# Building an interface on ribosomal protein uS15

An arginine stood in the middle of the binding site on small ribosomal subunit protein uS15. To one side of it lay the exposed leucines and valine of its own helix, and to the other a hydrophobic patch beside the basic C-terminal tail.

Target sequence: MDKAKKQELMAKHARHEGDTGSPEVQIALLTERINHLNSHLKEHKKDHHSRRGLLMMVGKRRGLLNYLMREDIERYRAIIKELGLRK

Starting minibinder, 69 residues: PPMSGEEAENERIAREVRSHTIRELMSAFGDNKEAVRVLDDALSSDPSAEELARMLDEIEAEIAEGEAQ

The two are predicted to dock like this:
């Protein structure tokens, strides 16, 4: 993921100025990285390192989503809708 | 037991998110449906990153052993 896209996602999902660590920001960054790795793996099917990284990011994103669902269901619904994670 | 409309919606959202994750795993693991099924089951247990890493190591070892035969 390039620097411009990372900064765009951080700004778009930030809950306050300078937000680089909220669950929403982390989930958005993970989703973009997952999407990138999926595209990469279609062309590089034997890249086991990237496949391992994808699983780790999927697991981390699920943990953050579960945390958000417990802490604030409205934020959970909002980020799921915004990132299109229901499709 | 009956759930509120909001609770029912939350359960539906969670199921749809799981389905999305299955499709991401299918894309990453190609035609290895057994590996995807095992990983999806493991993700339902809310594992730590270390648990997922250990499970992936086991799956990749089994794939490598099968290819060596």
């Amino acid at each position: 993921m390039d620097k411009a896209k990372k900064q765009e996602l951080m700004a778009k999902h930030a809950r306050h100025e300078g937000d680089t660590g909220s669950p929403e920001v982390q989930i958005a960054l993970l989703t973009e990285r997952i999407n990138h790795l999926n595209s990469h793996l279609k062309e590089h099917k034997k890249d086991h390192h990237s496949r391992r990284g994808l699983l780790m990011m999927v697991g981390k994103r699920r943990g953050l989503l579960n945390y958000l669902m417990r802490e604030d269901i409205e934020r959970y619904r909002a980020i799921i809708k915004e990132l299109g994670l229901r499709k | 037991p009956p759930m509120s409309g909001e609770e029912a919606e939350n359960e539906r959202i969670a199921r749809e998110v799981r389905s999305h994750t299955i499709r991401e795993l299918m894309s990453a693991f190609g035609d290895n449906k057994e590996a995807v099924r095992v990983l999806d089951d493991a993700l339902s247990s809310d594992p730590s990153a270390e648990e997922l890493a250990r499970m992936l190591d086991e799956i990749e070892a089994e794939i490598a052993e099968g290819e060596a035969q």

That arginine was R62. The binder's first helix ran across the site, from target I73 and R77, past I80 and the tail, to R51 and L54. Its second and third helices met the target around L55 and R62.

All structures, and every rise or fall in binding, were computed predictions that no experiment checked. Each variant was made from the best design so far, called the reference, and compared with it.

## Charges facing target R86 and R62

The binder substitutions E16→D and D41→E together ranked better than the start. In helix 1, the shorter D16 kept the salt bridge to target R86, while position 41 in helix 2 had no lasting target contact in either form. Binder D40 gained a salt bridge to R62, suggesting a shift in fit, but neither substitution could be credited alone. Both were carried forward.

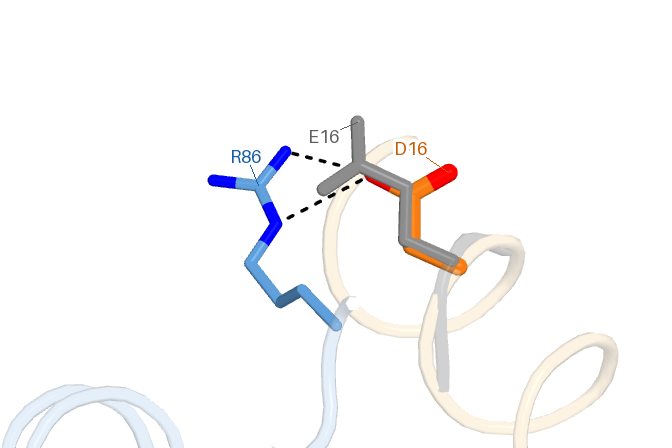
Binder E16→D beside target R86, with the old side chain in gray, the new one in orange and the target in blue. Each close-up shows one of several predicted models, with close polar atoms joined by dashes; the text follows the consensus of the predictions, so the two can differ.

R18→L, in helix 1, was predicted to boost binding greatly. The arginine had held a positive charge close to target R62, whereas leucine only grazed that residue. Relief of repulsion was therefore the likely benefit, though binder L25 and F29 also gained contacts with target V58 and L54, respectively. This variant became the reference.

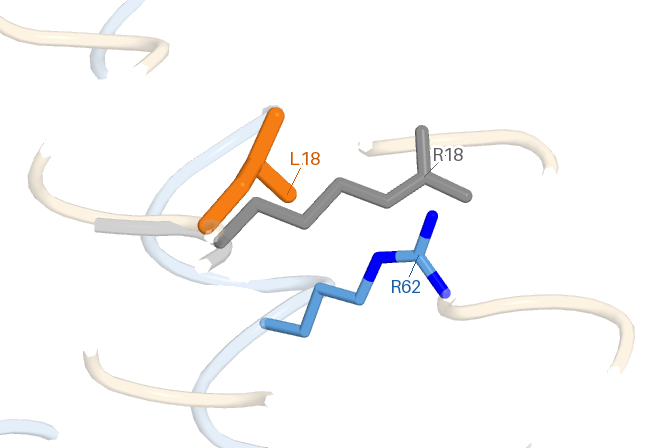
Binder R18→L beside target R62.

## The patch around target I80

With V17→T and A53→L, predicted affinity was far lower. Threonine still touched target I80 and added a hydrogen bond to the L85 backbone, but binder E9 and D16 lost their salt bridges to R86. In helix 3, position 53 gave up the backbone hydrogen bond it had by then formed with target R62. Either substitution could have been responsible.

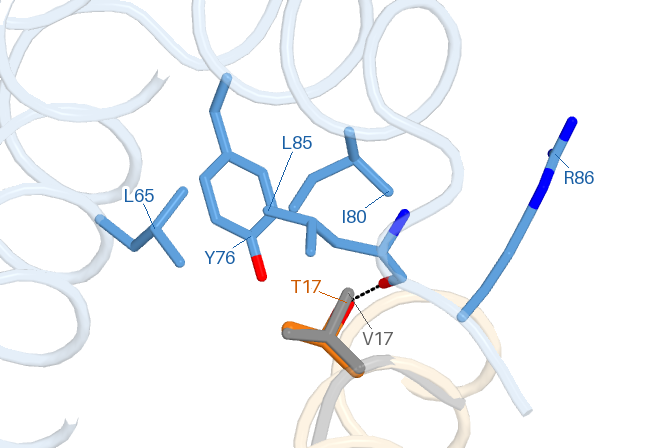
Binder V17→T among target L65, Y76, I80, L85 and R86.

Pairing I13→L with V17→W left the ranking about the same, and the reference stood. Tryptophan spread over target R62, L65, Y76, I80 and L85 and hydrogen-bonded to Y76. Binder position 13, however, lost touch with Y76 and R86, and the salt bridges to R86 disappeared. Gains and losses may have cancelled.

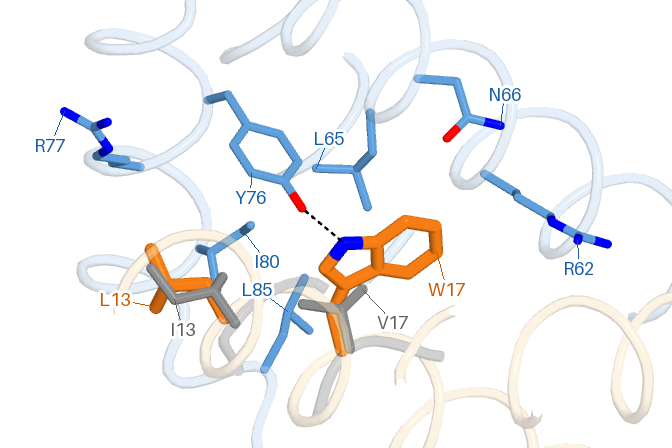
Binder V17→W and I13→L with target R62, L65, Y76, R77, I80 and L85.

V17→N alone was neither favored nor disfavored by the calculation, and was not kept. Like threonine, asparagine rested against target I80 and bonded to the L85 backbone while the R86 salt bridges were lost. That pattern was thus tolerable, which hinted that the earlier large drop came from A53→L or from something particular to threonine.

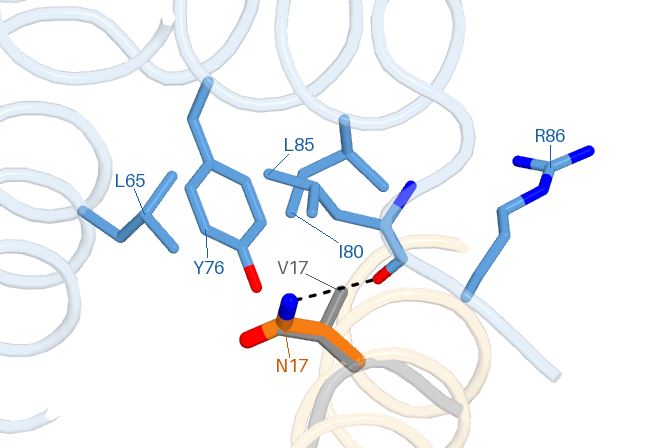
Binder V17→N among target L65, Y76, I80, L85 and R86.

The variant carrying I13→M and D57→N ranked worse. Methionine reached target R77 and I80 but lacked isoleucine's contacts with Y76 and R86. In helix 3, the neutral N57 offered target R62 a hydrogen bond in place of a salt bridge. Both changes were plausible costs.

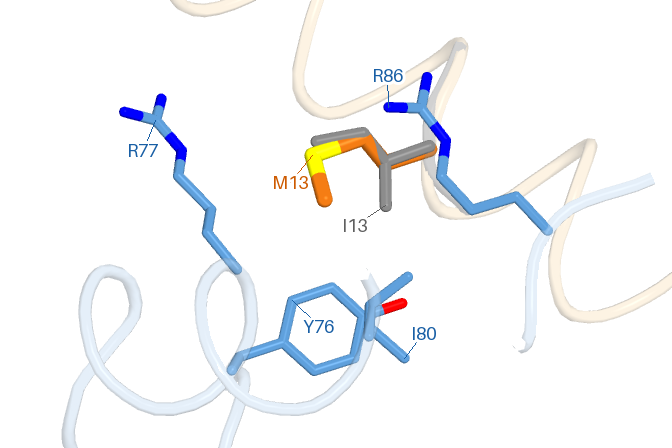
Binder I13→M with target Y76, R77, I80 and R86.

## The helical face from target I34 to R62

Predicted affinity hardly moved with E24→L and A64→F, so neither was retained. Binder position 24 traded its salt bridge to target R61 for nonpolar contact with I34 and L54. In helix 3, phenylalanine lay against target L55, which alanine had scarcely reached. The added hydrophobic contact may have offset the lost charge pair.

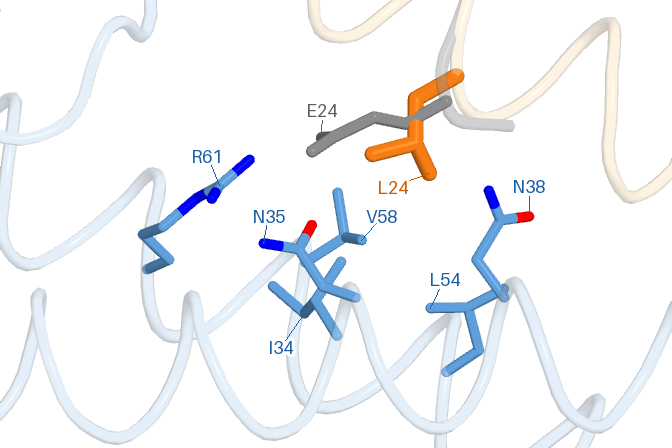
Binder E24→L among target I34, N35, N38, L54, V58 and R61.

L25→K with A64→Q was strongly disfavored by the calculation. The binder could no longer be placed reliably, so there were no new contacts to interpret. Binder L25 had sat against target V58, and forcing a charge onto that nonpolar surface was a likely problem, although the glutamine near L55 could not be excluded.

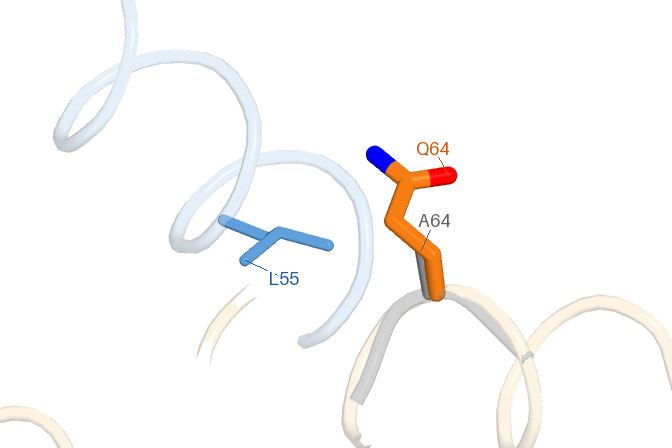
Binder A64→Q near target L55, with the variant laid onto the reference pose.

E24→D together with A53→D made the design more likely to bind, by the model. D24 preserved the salt bridge to target R61 and the backbone hydrogen bond to N38, and added contact with I34. D53 gained a salt bridge to target R62, which binder T21 now touched too. Better charge pairing was a reasonable explanation, though the substitutions were not separated. Both entered the reference.

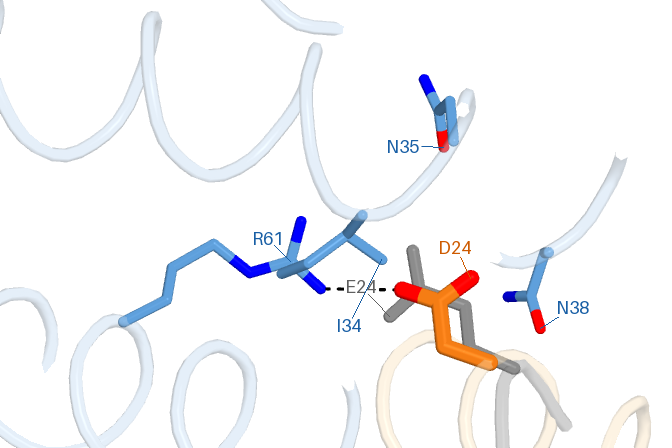
Binder E24→D with target I34, N35, N38 and R61.

D24→W was predicted to diminish binding. The indole covered target I34, N38, L54 and V58, but the salt bridge to R61 was gone, as were hydrogen bonds from binder R23 and A28. Since leucine had been tolerated here alongside A64→F, the cost probably involved bulk and not just lost charge.

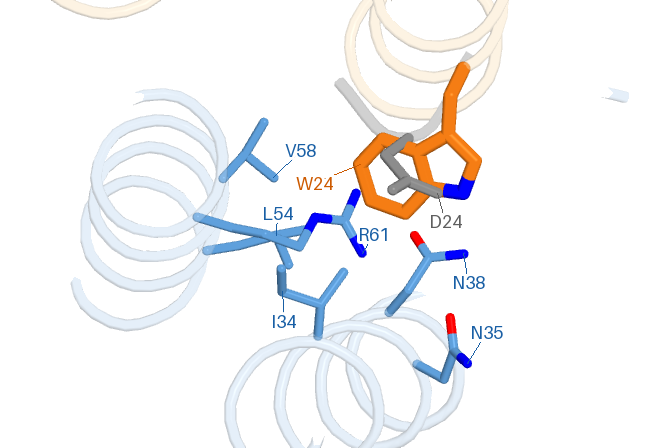
Binder D24→W among target I34, N35, N38, L54, V58 and R61.

Combining F29→R and D53→W gave a far worse ranking, and no trustworthy arrangement of the complex emerged. Binder F29 had nestled against target R51, L54 and L55, where an arginine would meet nonpolar side chains and a like charge. Tryptophan at 53 removed an acidic partner of R62. Either change might have unseated the binder.

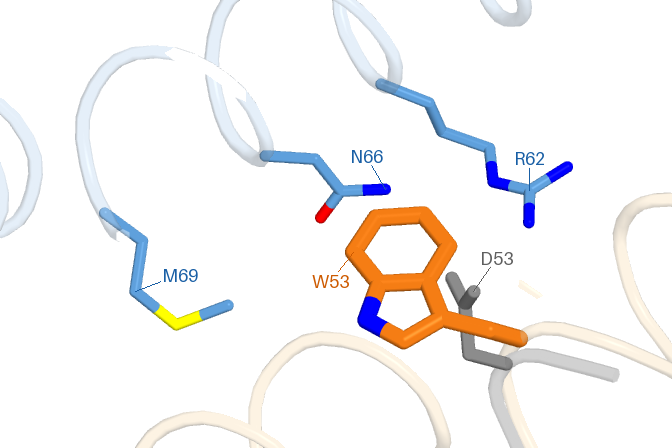
Binder D53→W near target R62, N66 and M69, with the variant laid onto the reference pose.

For F29→E with I63→W, predicted affinity was much lower. Glutamate only brushed target R51 and abandoned L54 and L55. In helix 3, tryptophan kept isoleucine's contact with L55 and added R51. Both variants with a charge at binder position 29 thus fared badly, suggesting a need for hydrophobic cover, although each carried a second substitution.

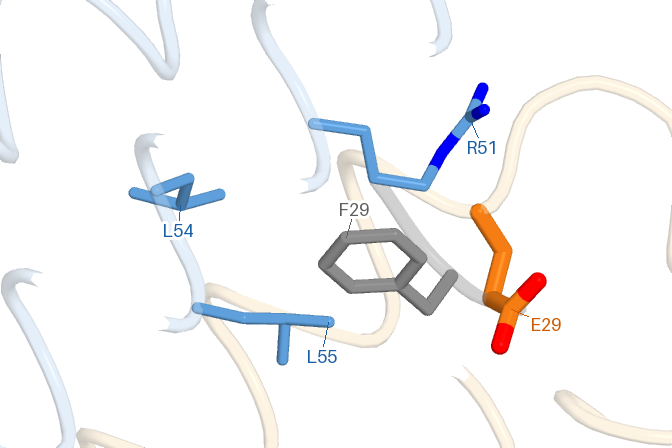
Binder F29→E with target R51, L54 and L55.

## The target's last helix and tail

On its own, V17→G made binding far less likely, by the model, which found no dependable placement for the binder. Glycine removed the side chain that had met target I80, and it also tends to destabilize helices. Given that asparagine had been tolerated, the inferred need was for a side chain to fill the space or support the helix.

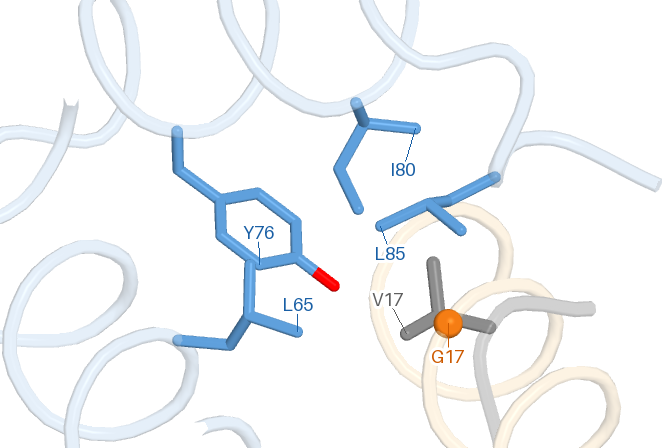
Binder V17→G with target L65, Y76, I80 and L85.

The calculation strongly disfavored H20→K with E67→D. Binder H20 had leaned on target L85 and hydrogen-bonded to the K87 backbone, whereas lysine merely lay against K87, itself a basic residue. In helix 3, D67 kept the salt bridge to target R51 but lost glutamate's close packing there. The looser hold on the tail may have mattered, but it was not isolated.

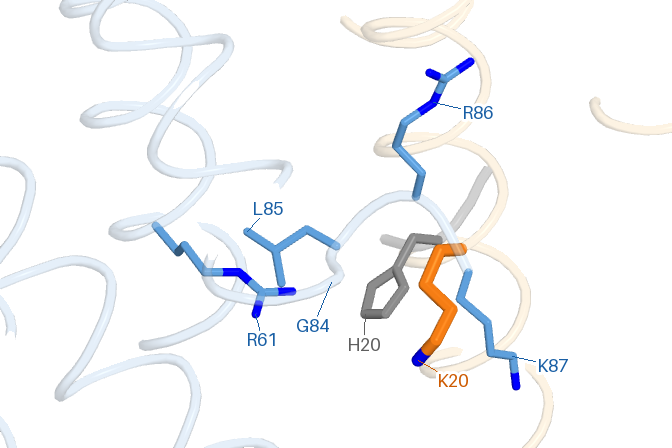
Binder H20→K with target R61, G84, L85, R86 and K87.

N10→D with V17→W ranked far worse. D10 stayed against target I73 and turned a hydrogen bond with R77 into a salt bridge, and tryptophan made the same broad contacts as before. Binder I13, however, lost R77 and R86, and E9 lost its bridge to R86. Tryptophan may have crowded I13, but the contacts did not fully explain so large a drop.

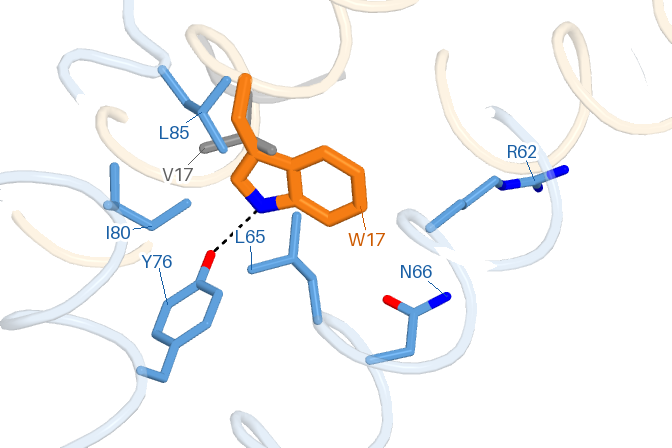
Binder V17→W among target R62, L65, N66, Y76, I80 and L85.

## The rim of the interface

A64→L made no appreciable difference to predicted affinity and was not adopted. Leucine reached from helix 3 to target L55, as phenylalanine had. Binder F29 and I63 already contacted that residue, so further cover may have been redundant.

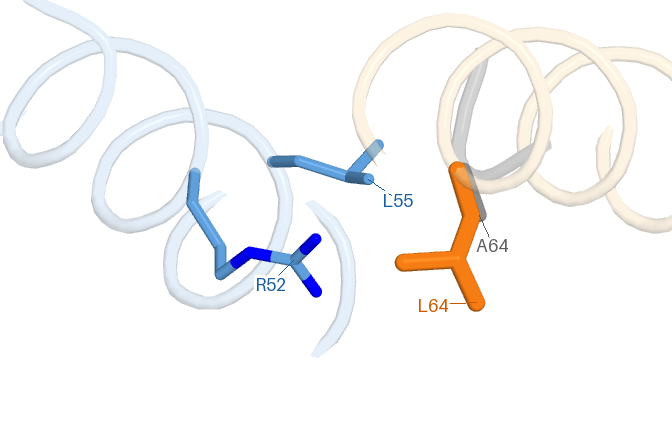
Binder A64→L beside target R52 and L55.

With E6→Y and R23→E, the design ranked about level with the reference, which was retained. Tyrosine replaced a repulsion from target E74 with a hydrogen bond, but exchanged the salt bridge to R77 for simple packing. E23 lay against target K87 without arginine's hydrogen bond to its backbone. These trades appeared to balance.

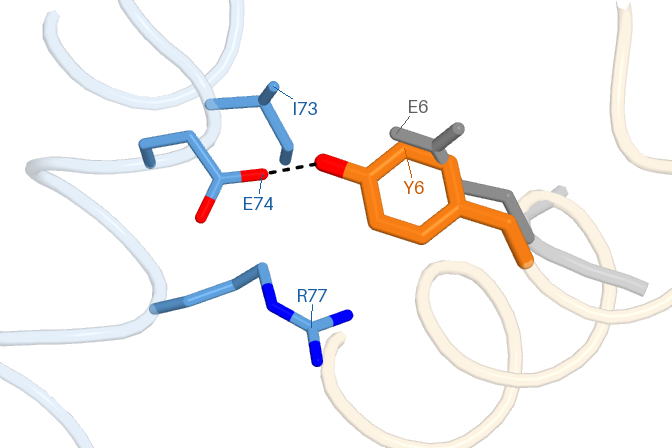
Binder E6→Y with target I73, E74 and R77.

## Around target R62 and V58

K33→E plus D53→E lowered predicted affinity. Binder position 33, in helix 2, made no persistent target contact before or after, and E53 kept aspartate's interactions with R62. Elsewhere, binder T21, R23 and F29 lost contacts with target R62, K87 and L55, respectively. The longer acid may have nudged the binder, or the charge reversal at 33 may have acted indirectly.

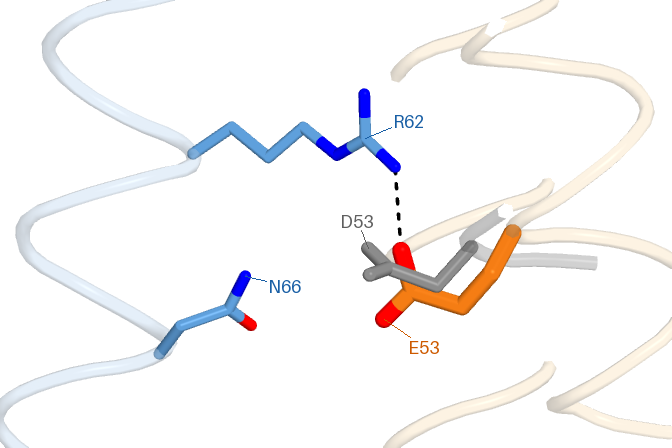
Binder D53→E beside target R62 and N66.

L25→P and S27→P were predicted to diminish binding sharply, and the complex could not be modelled with confidence. Binder L25 had contacted target V58, and S27 had hydrogen-bonded to K42. Besides removing those side chains, the prolines probably disrupted helix 1, since proline cannot donate a backbone hydrogen bond.

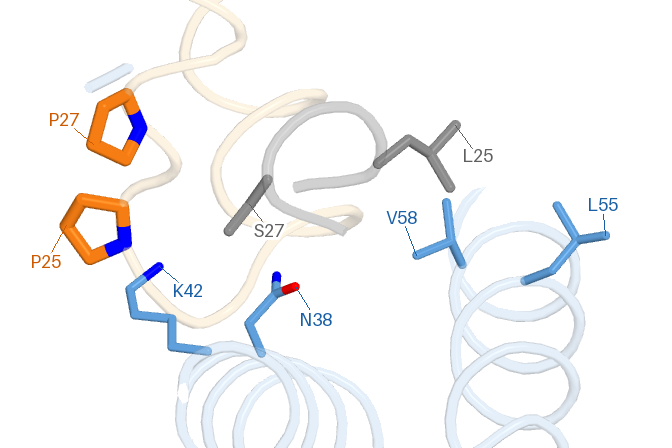
Binder L25→P and S27→P near target N38, K42, L55 and V58, with the variant laid onto the reference pose.

## The whole interface

The best design carried E16→D, R18→L, E24→D, D41→E and A53→D. It ranked far better than the start, and its interface was predicted with confidence.

Final sequence: PPMSGEEAENERIARDVLSHTIRDLMSAFGDNKEAVRVLDEALSSDPSAEELDRMLDEIEAEIAEGEAQ

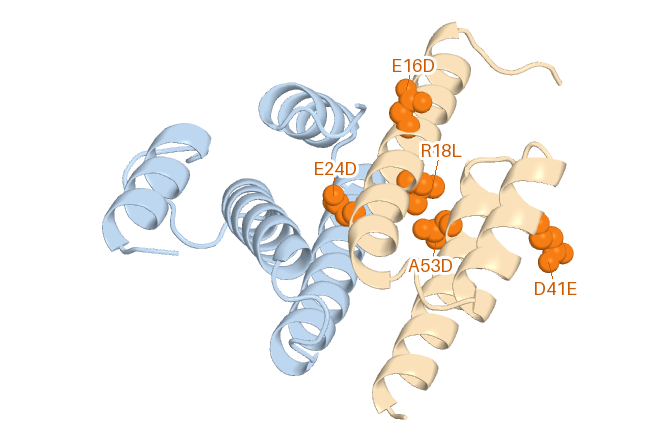
The final complex, with the target in pale blue, the binder in pale orange and side chains that differ from the start as orange spheres.

The predictions favored a binder that complemented the target's arginines. The clearest gain came from replacing the positive charge at binder position 18, near R62, with leucine. In the best design, binder D53, D57 and E60 paired with R62, D24 with R61, E9 and D16 with R86, and D31 and E67 with R51. Where the two acids were compared, at 16, 24 and 53, the better-ranked designs had aspartate, though always alongside another change.

Between these charges, the predictions favored an intact first helix with moderately sized side chains: I13 and V17 against target I80, and H20 at the tail. Hydrophobic L25 and F29 covered the target's L54, L55 and V58 surface. Extra bulk at binder position 17 or 64 brought no predicted gain. The changes to avoid were glycine at 17 and tryptophan at 24 and, on the evidence of paired substitutions, charges at 25 or 29, lysine at 20 and prolines within helix 1.